# Redesigning an antibody Fv against a DUF433 domain-containing protein

The target, a DUF433 domain-containing protein: MTTNRIEINPDVMLGKPVIRGTRLPVELLLRKLSEDATEADLLDAYPRLTRADIQAALAYAADTLAHETIVLQPA

The starting Fv, with each chain numbered sequentially: VH: QVQLVQSGAEVKKPGASVKVSCKGSGYTFTKHIIHWVRQAPGQRLEWIGEIDPYDDRTYYNQKFKGRVTLTVDISASTAYMELSSLRSEDTAVYYCARDRKLSINGYAFDVWGQGTLVTVSS VL: DVVMTQSPLSLPVTPGEPASISCRSSQSLDGDDGMTFLNWYLQKPGQSPQLLIYGVSNRFSGVPDRFSGSGSGTDFTLKISRVEAEDVGVYYCMQLSKDPDTFGQGTKVEIK

The predicted pose of the binder on its target:
Amino acid sequence: MTTNRIEINPDVMLGKPVIRGTRLPVELLLRKLSEDATEADLLDAYPRLTRADIQAALAYAADTLAHETIVLQPA
Amino acid sequence: QVQLVQSGAEVKKPGASVKVSCKGSGYTFTKHIIHWVRQAPGQRLEWIGEIDPYDDRTYYNQKFKGRVTLTVDISASTAYMELSSLRSEDTAVYYCARDRKLSINGYAFDVWGQGTLVTVSS
Amino acid sequence: DVVMTQSPLSLPVTPGEPASISCRSSQSLDGDDGMTFLNWYLQKPGQSPQLLIYGVSNRFSGVPDRFSGSGSGTDFTLKISRVEAEDVGVYYCMQLSKDPDTFGQGTKVEIK
């Protein structure tokens, strides 16, 4: 468990997960990775970000997907 | 009512240290980052740094390189700012402020302490 | 450091008239995903700063409708549609998009 690196604020309507202390949404990091950013690219771009934070974001996403059913609609 | 109440005014000599306290009430202290900001006479507000009471993680403005230490005492719901090697330029009102996420793209200091005047004079 | 430049620095107003305060940053505050962290604070005489606007344009709870914020990139504006006597004080813009967080010089609004 990446413990407490991911923050969800229940007082915000959409409550999107962020990396604690960085203001970076988990989805931003995932989108950057899907756009060919490397771990090193992310660490350079976001000075407060650590390798452990990136691992926590990936783990959070994996755990979230493990508890969801995703329906792909044919175009 | 969410409040941040700071310790009283201080008069210090150059080279000394000062420790300002900031007691939070009316909310869960560990759920919000505490920022420190100062305002020298006739100058703009200047961000000093922040501390997350949840895990004691700190970030400092590089301008204060090694002179500032932020700490918290969770059992007392109190944050502390210690500034060392004081100079006359450090004369200012020092504020603590609570950070709050108000939306996905909105962070702000929604509650401020009353300010603590620190005077550094020979 | 991102330098925040406000204009005017002093703004005498007649009650009931509009007021507008400009805030310009030395770097774009547009984030990689279009997020912009730009806030406005009011420091009334003898008081601590209080939050007015967050995220460029969102009014904080309890802030009257006469306050509005706008802007993007490097140019941001706070508008007061009809100034009231209680609106006097110093207005600060603040950016949190780049480390370290920085404030403008302040704009003193006063009744003339």

All structures and binding effects described here were computed, and none has been tested by experiment.

## The heavy CDR3 loop and the light-chain aspartates

The first candidate carried heavy Tyr107Trp, replacing a ring that lay against target Arg23. Computed binding went down. The variant could not be placed reliably on the target, so it is only a guess that the larger indole fitted poorly beside the arginine.

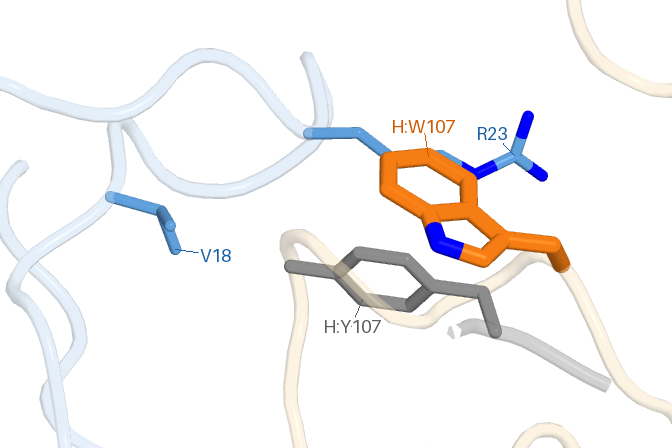
Heavy Tyr107Trp overlaid on the earlier design's pose, with the old side chain gray, the new one orange, and target Val18 and Arg23 blue. The close-ups each come from a single predicted structure, whose polar contacts are dashed; the text follows the consensus of the predictions, so the two can differ.

Next came light Asp32Asn + Asp101Trp. Light Asp32 formed a salt bridge with target Lys32 and a hydrogen bond to target Tyr46, while light Asp101 grazed target Arg23. The pair scored below the starting design. Its binding geometry was uncertain, and either lost negative charge or added bulk could have been responsible.

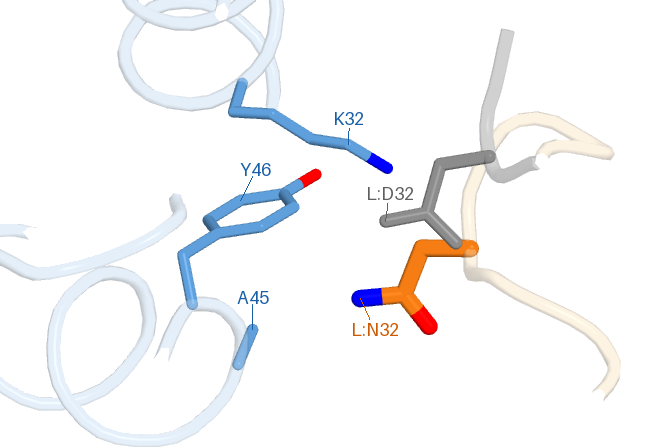
Light Asp32Asn with target Lys32, Ala45 and Tyr46.

Heavy Ile104Glu put an acid in place of a side chain that only brushed target Val12 and Lys16. It was predicted to weaken binding. A glutamate might in principle pair with that lysine, but no dependable model emerged to show it.

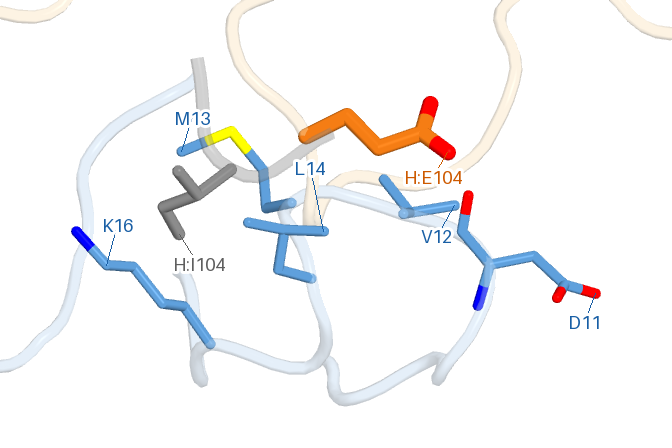
Heavy Ile104Glu beside target Asp11, Val12, Met13, Leu14 and Lys16.

Heavy Ile104Gln replaced the same lightly engaged isoleucine with a neutral amide. This was also expected to reduce affinity. The pose was again unresolved, but negative charge alone could not account for both results.

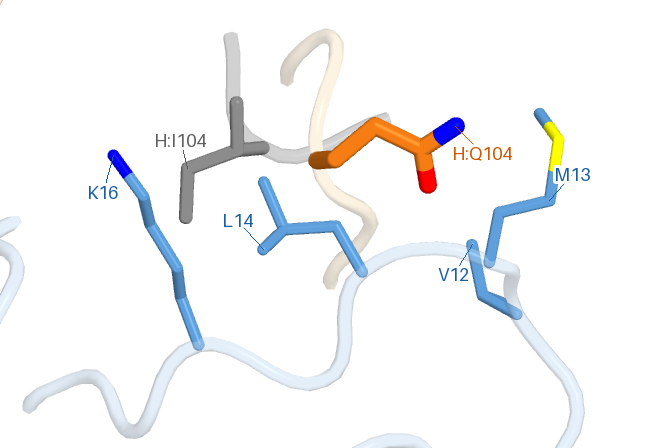
Heavy Ile104Gln near target Val12, Met13, Leu14 and Lys16.

Heavy Ile104Asp + light Asp99Asn changed that isoleucine together with an aspartate that was salt-bridged to target Arg48. Computed binding fell, leaving the starting Fv as the best design so far. With two mutations and no trustworthy structure, the cause could not be assigned.

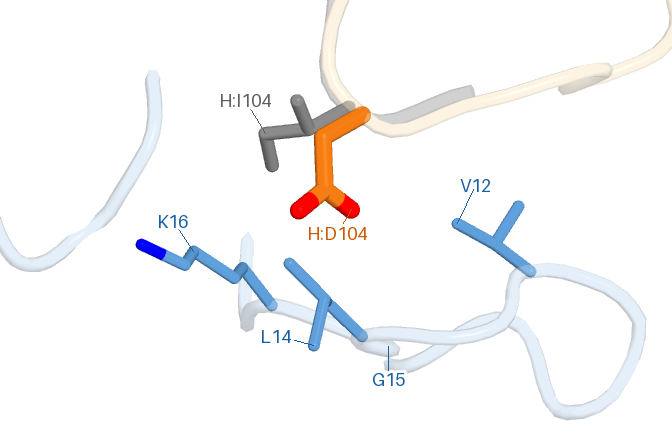
Heavy Ile104Asp overlaid on the earlier design's pose, with target Val12, Leu14, Gly15 and Lys16.

Heavy Lys101Gln removed a lysine that rested on target Asn9 and made a backbone hydrogen bond to it. The mutation was predicted to strengthen binding and was carried forward. The glutamine lay against target Val12 instead. Elsewhere, light Asp101 gained a salt bridge to target Arg48, and heavy Tyr54 lost its hydrogen bond to target Asn4. Shedding a positive charge may have suited this arginine-rich surface, provided the replacement was modest in size.

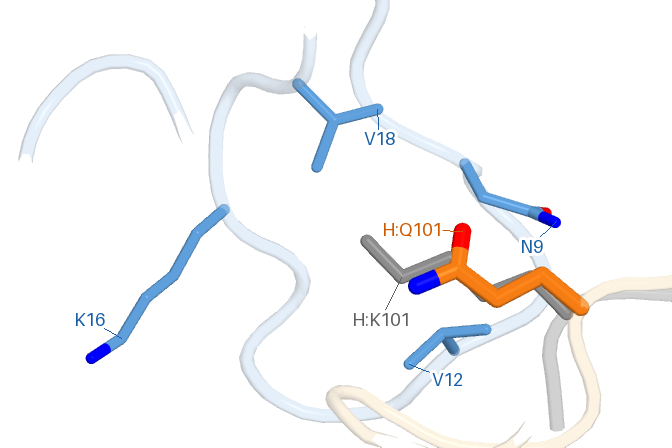
Heavy Lys101Gln among target Asn9, Val12, Lys16 and Val18.

## The heavy chain around target Arg20 and Arg23

In heavy Tyr54Glu + Asp99Glu, the outgoing tyrosine leaned on target Arg20 and the aspartate paired with target Arg23. This candidate scored above the best design so far and took its place. Heavy Glu99 kept the salt bridge, whereas heavy Glu54 hardly reached Arg20. New packing appeared between heavy Ile33 and target Gly21, heavy Glu50 and target Arg48, and light Asp99 and target Pro47, although heavy Arg57 lost a hydrogen bond to the Arg48 backbone. The gain may have come from extra negative charge or a small resettling of the interface, and neither mutation could be credited alone.

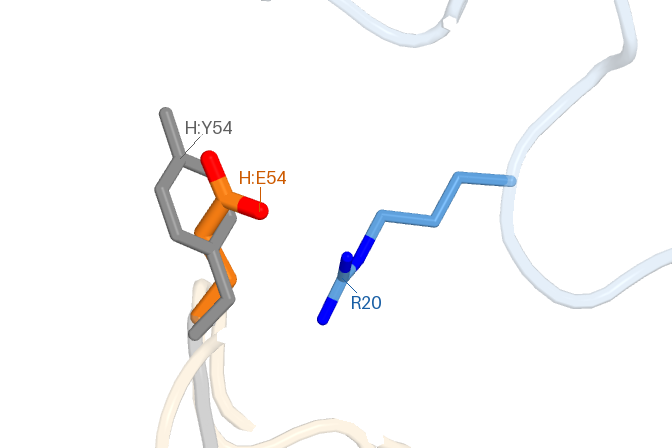
Heavy Tyr54Glu next to target Arg20.

Heavy Asp52Asn + Tyr107Phe altered an aspartate salt-bridged to target Arg20 and the ring lying on target Arg23. Computed binding dropped sharply. The complex could not be modeled with confidence. Neutralizing the partner of Arg20 was a plausible cost, but the missing tyrosine hydroxyl may also have mattered.

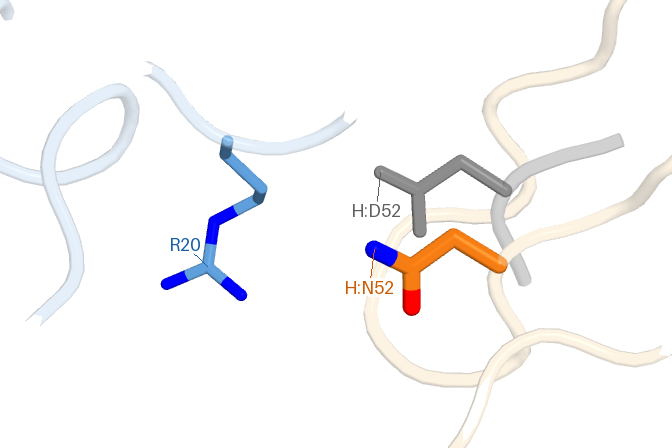
Heavy Asp52Asn with target Arg20.

The next candidate was heavy Lys31Arg + Gln101Trp. The lysine made a backbone hydrogen bond to target Arg20, and the glutamine touched target Val12. The pair scored far below the best design so far. Heavy Arg31 preserved the backbone bond, while the tryptophan contacted target Asn9 and Val18 and made a backbone hydrogen bond to Asn9. Heavy Arg100 gained a salt bridge to target Asp11, but the packing acquired with heavy Tyr54Glu + Asp99Glu disappeared, suggesting that the Fv had shifted.

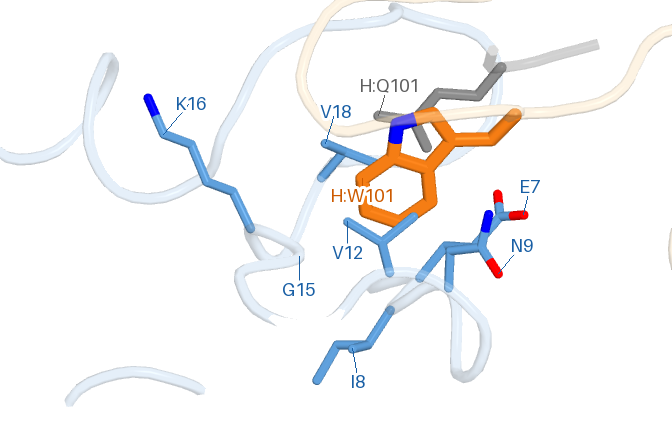
Heavy Gln101Trp with target residues including Glu7, Asn9, Val12 and Val18.

Heavy Tyr107His changed the ring against target Arg23 to an imidazole. It was predicted to be harmful. The histidine still lay on the arginine, so the contacts offered no clear explanation. A smaller, less electron-rich ring may simply be a poorer partner for a guanidinium group.

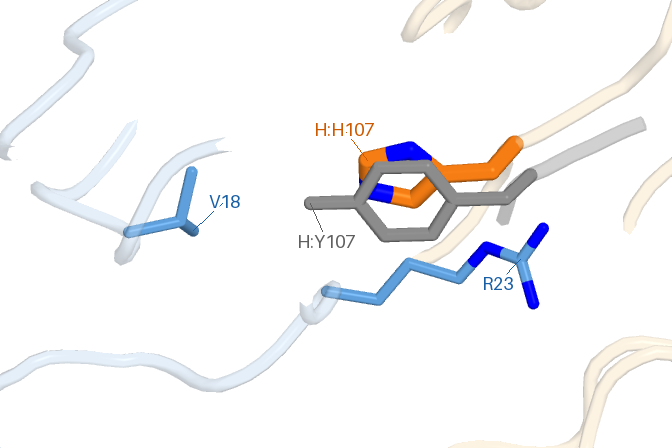
Heavy Tyr107His beside target Val18 and Arg23.

## The light CDR1 loop and its neighbors

Heavy Tyr107Phe + light Met35Ile changed the same tyrosine on target Arg23, along with a methionine resting on target Pro25. The combination was expected to reduce affinity and was not kept. Phenylalanine maintained the arginine contact, but the isoleucine found no stable partner, and heavy Ile104 lost its packing against target Lys16. The shorter, branched side chain probably could not reach Pro25, though its effect was inseparable from that of removing the hydroxyl.

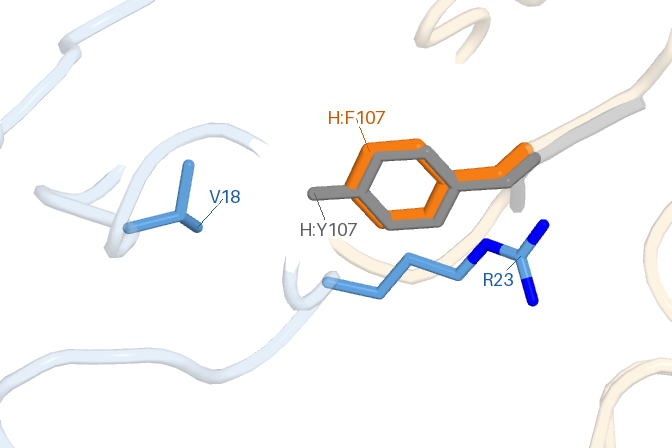
Heavy Tyr107Phe with target Val18 and Arg23.

Light Asp33Phe + Asp99Ala replaced two acids. The first scarcely met target Leu28, while the second touched target Pro47 and formed a salt bridge with target Arg48. Computed binding went up, and both mutations were carried forward. The phenylalanine spread across Glu27, Leu28 and Arg31 of a target helix, and the alanine kept the Pro47 contact without the salt bridge. Packing was lost between heavy Ile104 and target Lys16, and between light Asp32 and target Lys32. Covering the helix's nonpolar surface may have outweighed these losses, but the alanine could also have contributed.

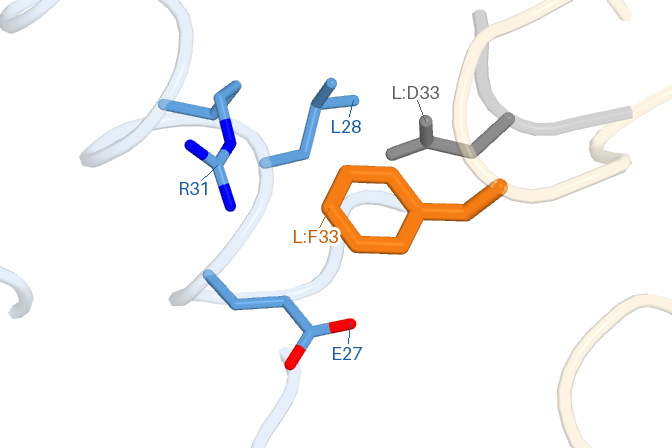
Light Asp33Phe beside target Glu27, Leu28 and Arg31.

Heavy Glu54Tyr + light Phe33Asn exchanged the glutamate at the edge of target Arg20 and the ring lying on that helix. Predicted binding was essentially unchanged, and the best design so far stayed in place. The restored tyrosine contacted target Asn4 and Arg20 and hydrogen-bonded to Asn4, whereas the asparagine only skimmed target Pro25 and Leu28. A gain at one site may have canceled a loss at the other, or neither mattered much.

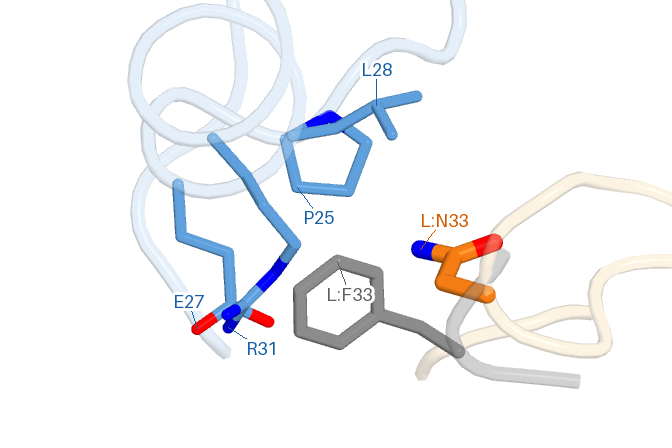
Light Phe33Asn with target Pro25, Glu27, Leu28 and Arg31.

## The heavy CDR3 loop against target Val12 and Leu14

Heavy Gln101Trp was then made alone, replacing the glutamine on target Val12. It was predicted to weaken binding greatly. The indole touched target Glu7, Ile8, Asn9, Val12 and Val18, and the backbone hydrogen bond to Asn9 returned. However, heavy Lys31 lost its salt bridge to target Asp11, heavy Arg57 came off target Arg5, and heavy Ile104 moved from target Leu14 to Met13. As in the earlier pair, the bulky ring apparently made local contacts at the expense of the wider fit.

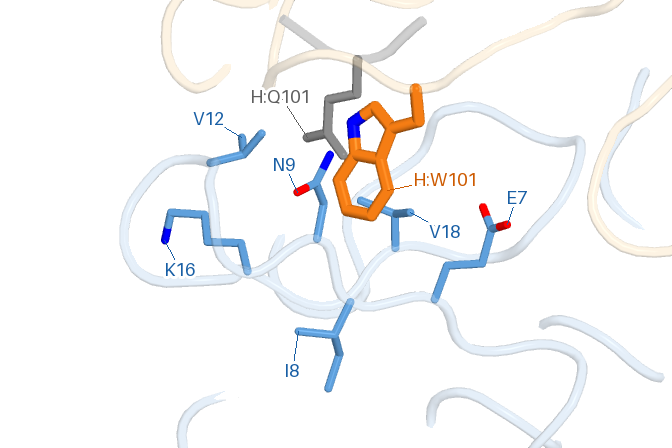
Heavy Gln101Trp among target Glu7, Ile8, Asn9, Val12, Lys16 and Val18.

Heavy Ile104Ser shortened a side chain that by now rested on target Leu14. It was predicted to be harmless but no improvement, and was not adopted. The serine hydrogen-bonded to the Leu14 backbone, which perhaps made up for the lost packing.

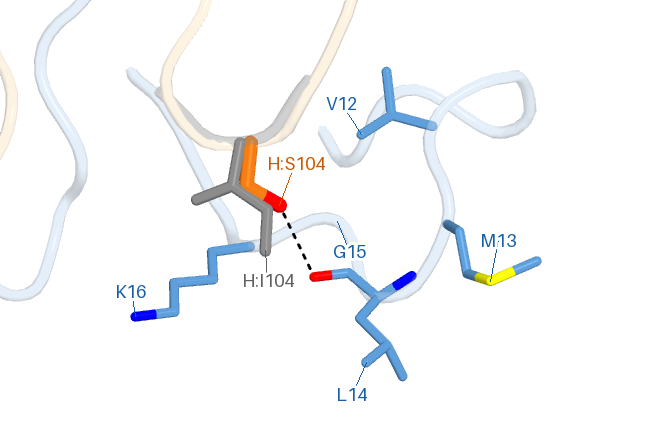
Heavy Ile104Ser near target Val12, Met13, Leu14, Gly15 and Lys16.

## The interface as a whole

The best design overall carried heavy Tyr54Glu + Asp99Glu + Lys101Gln and light Asp33Phe + Asp99Ala. Its computed binding was far above that of the starting Fv, and its interface was modeled with moderate confidence.

Its sequence: VH: QVQLVQSGAEVKKPGASVKVSCKGSGYTFTKHIIHWVRQAPGQRLEWIGEIDPEDDRTYYNQKFKGRVTLTVDISASTAYMELSSLRSEDTAVYYCARERQLSINGYAFDVWGQGTLVTVSS VL: DVVMTQSPLSLPVTPGEPASISCRSSQSLDGDFGMTFLNWYLQKPGQSPQLLIYGVSNRFSGVPDRFSGSGSGTDFTLKISRVEAEDVGVYYCMQLSKAPDTFGQGTKVEIK

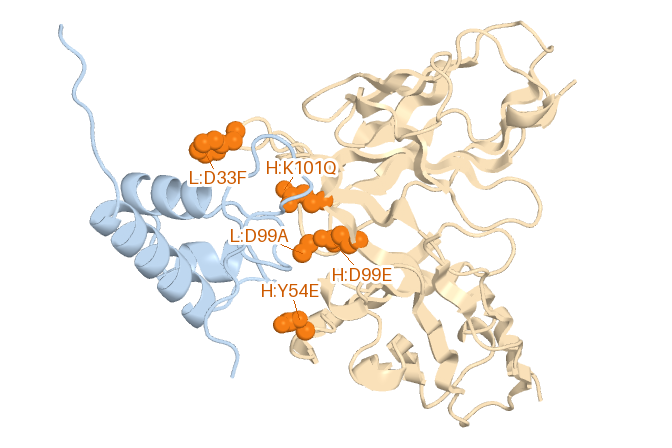
The final complex, with the target pale blue, the binder pale orange, and side chains that differ from the start as orange spheres.

The predictions favored a binder that met the target's basic residues with well-placed acids. Heavy Asp52 paired with target Arg5 and Arg20, heavy Asp55 with Arg5, heavy Glu50 with Arg48, and heavy Glu99 with Arg23. Light Asp101 bridged target Arg23 and Arg48, and light Asp32 paired with target Lys32. Candidates lacking heavy Asp52, or light Asp32 and Asp101, scored lower, although none of these losses was examined alone. The acid at light 99 was dispensable, at least alongside light Phe33.

For packing, the models preferred tyrosine at heavy 107 against target Arg23, over tryptophan or histidine. Evidence for light Met35 on target Pro25 and light Phe33 on the target helix was weaker, coming only from paired mutations. Heavy 104 accepted isoleucine or serine, while glutamate and glutamine were disfavored in the starting Fv. At heavy 101 the predictions favored a neutral, medium-sized glutamine over lysine, and tryptophan was the clearest thing to avoid, despite its broader contact with the target.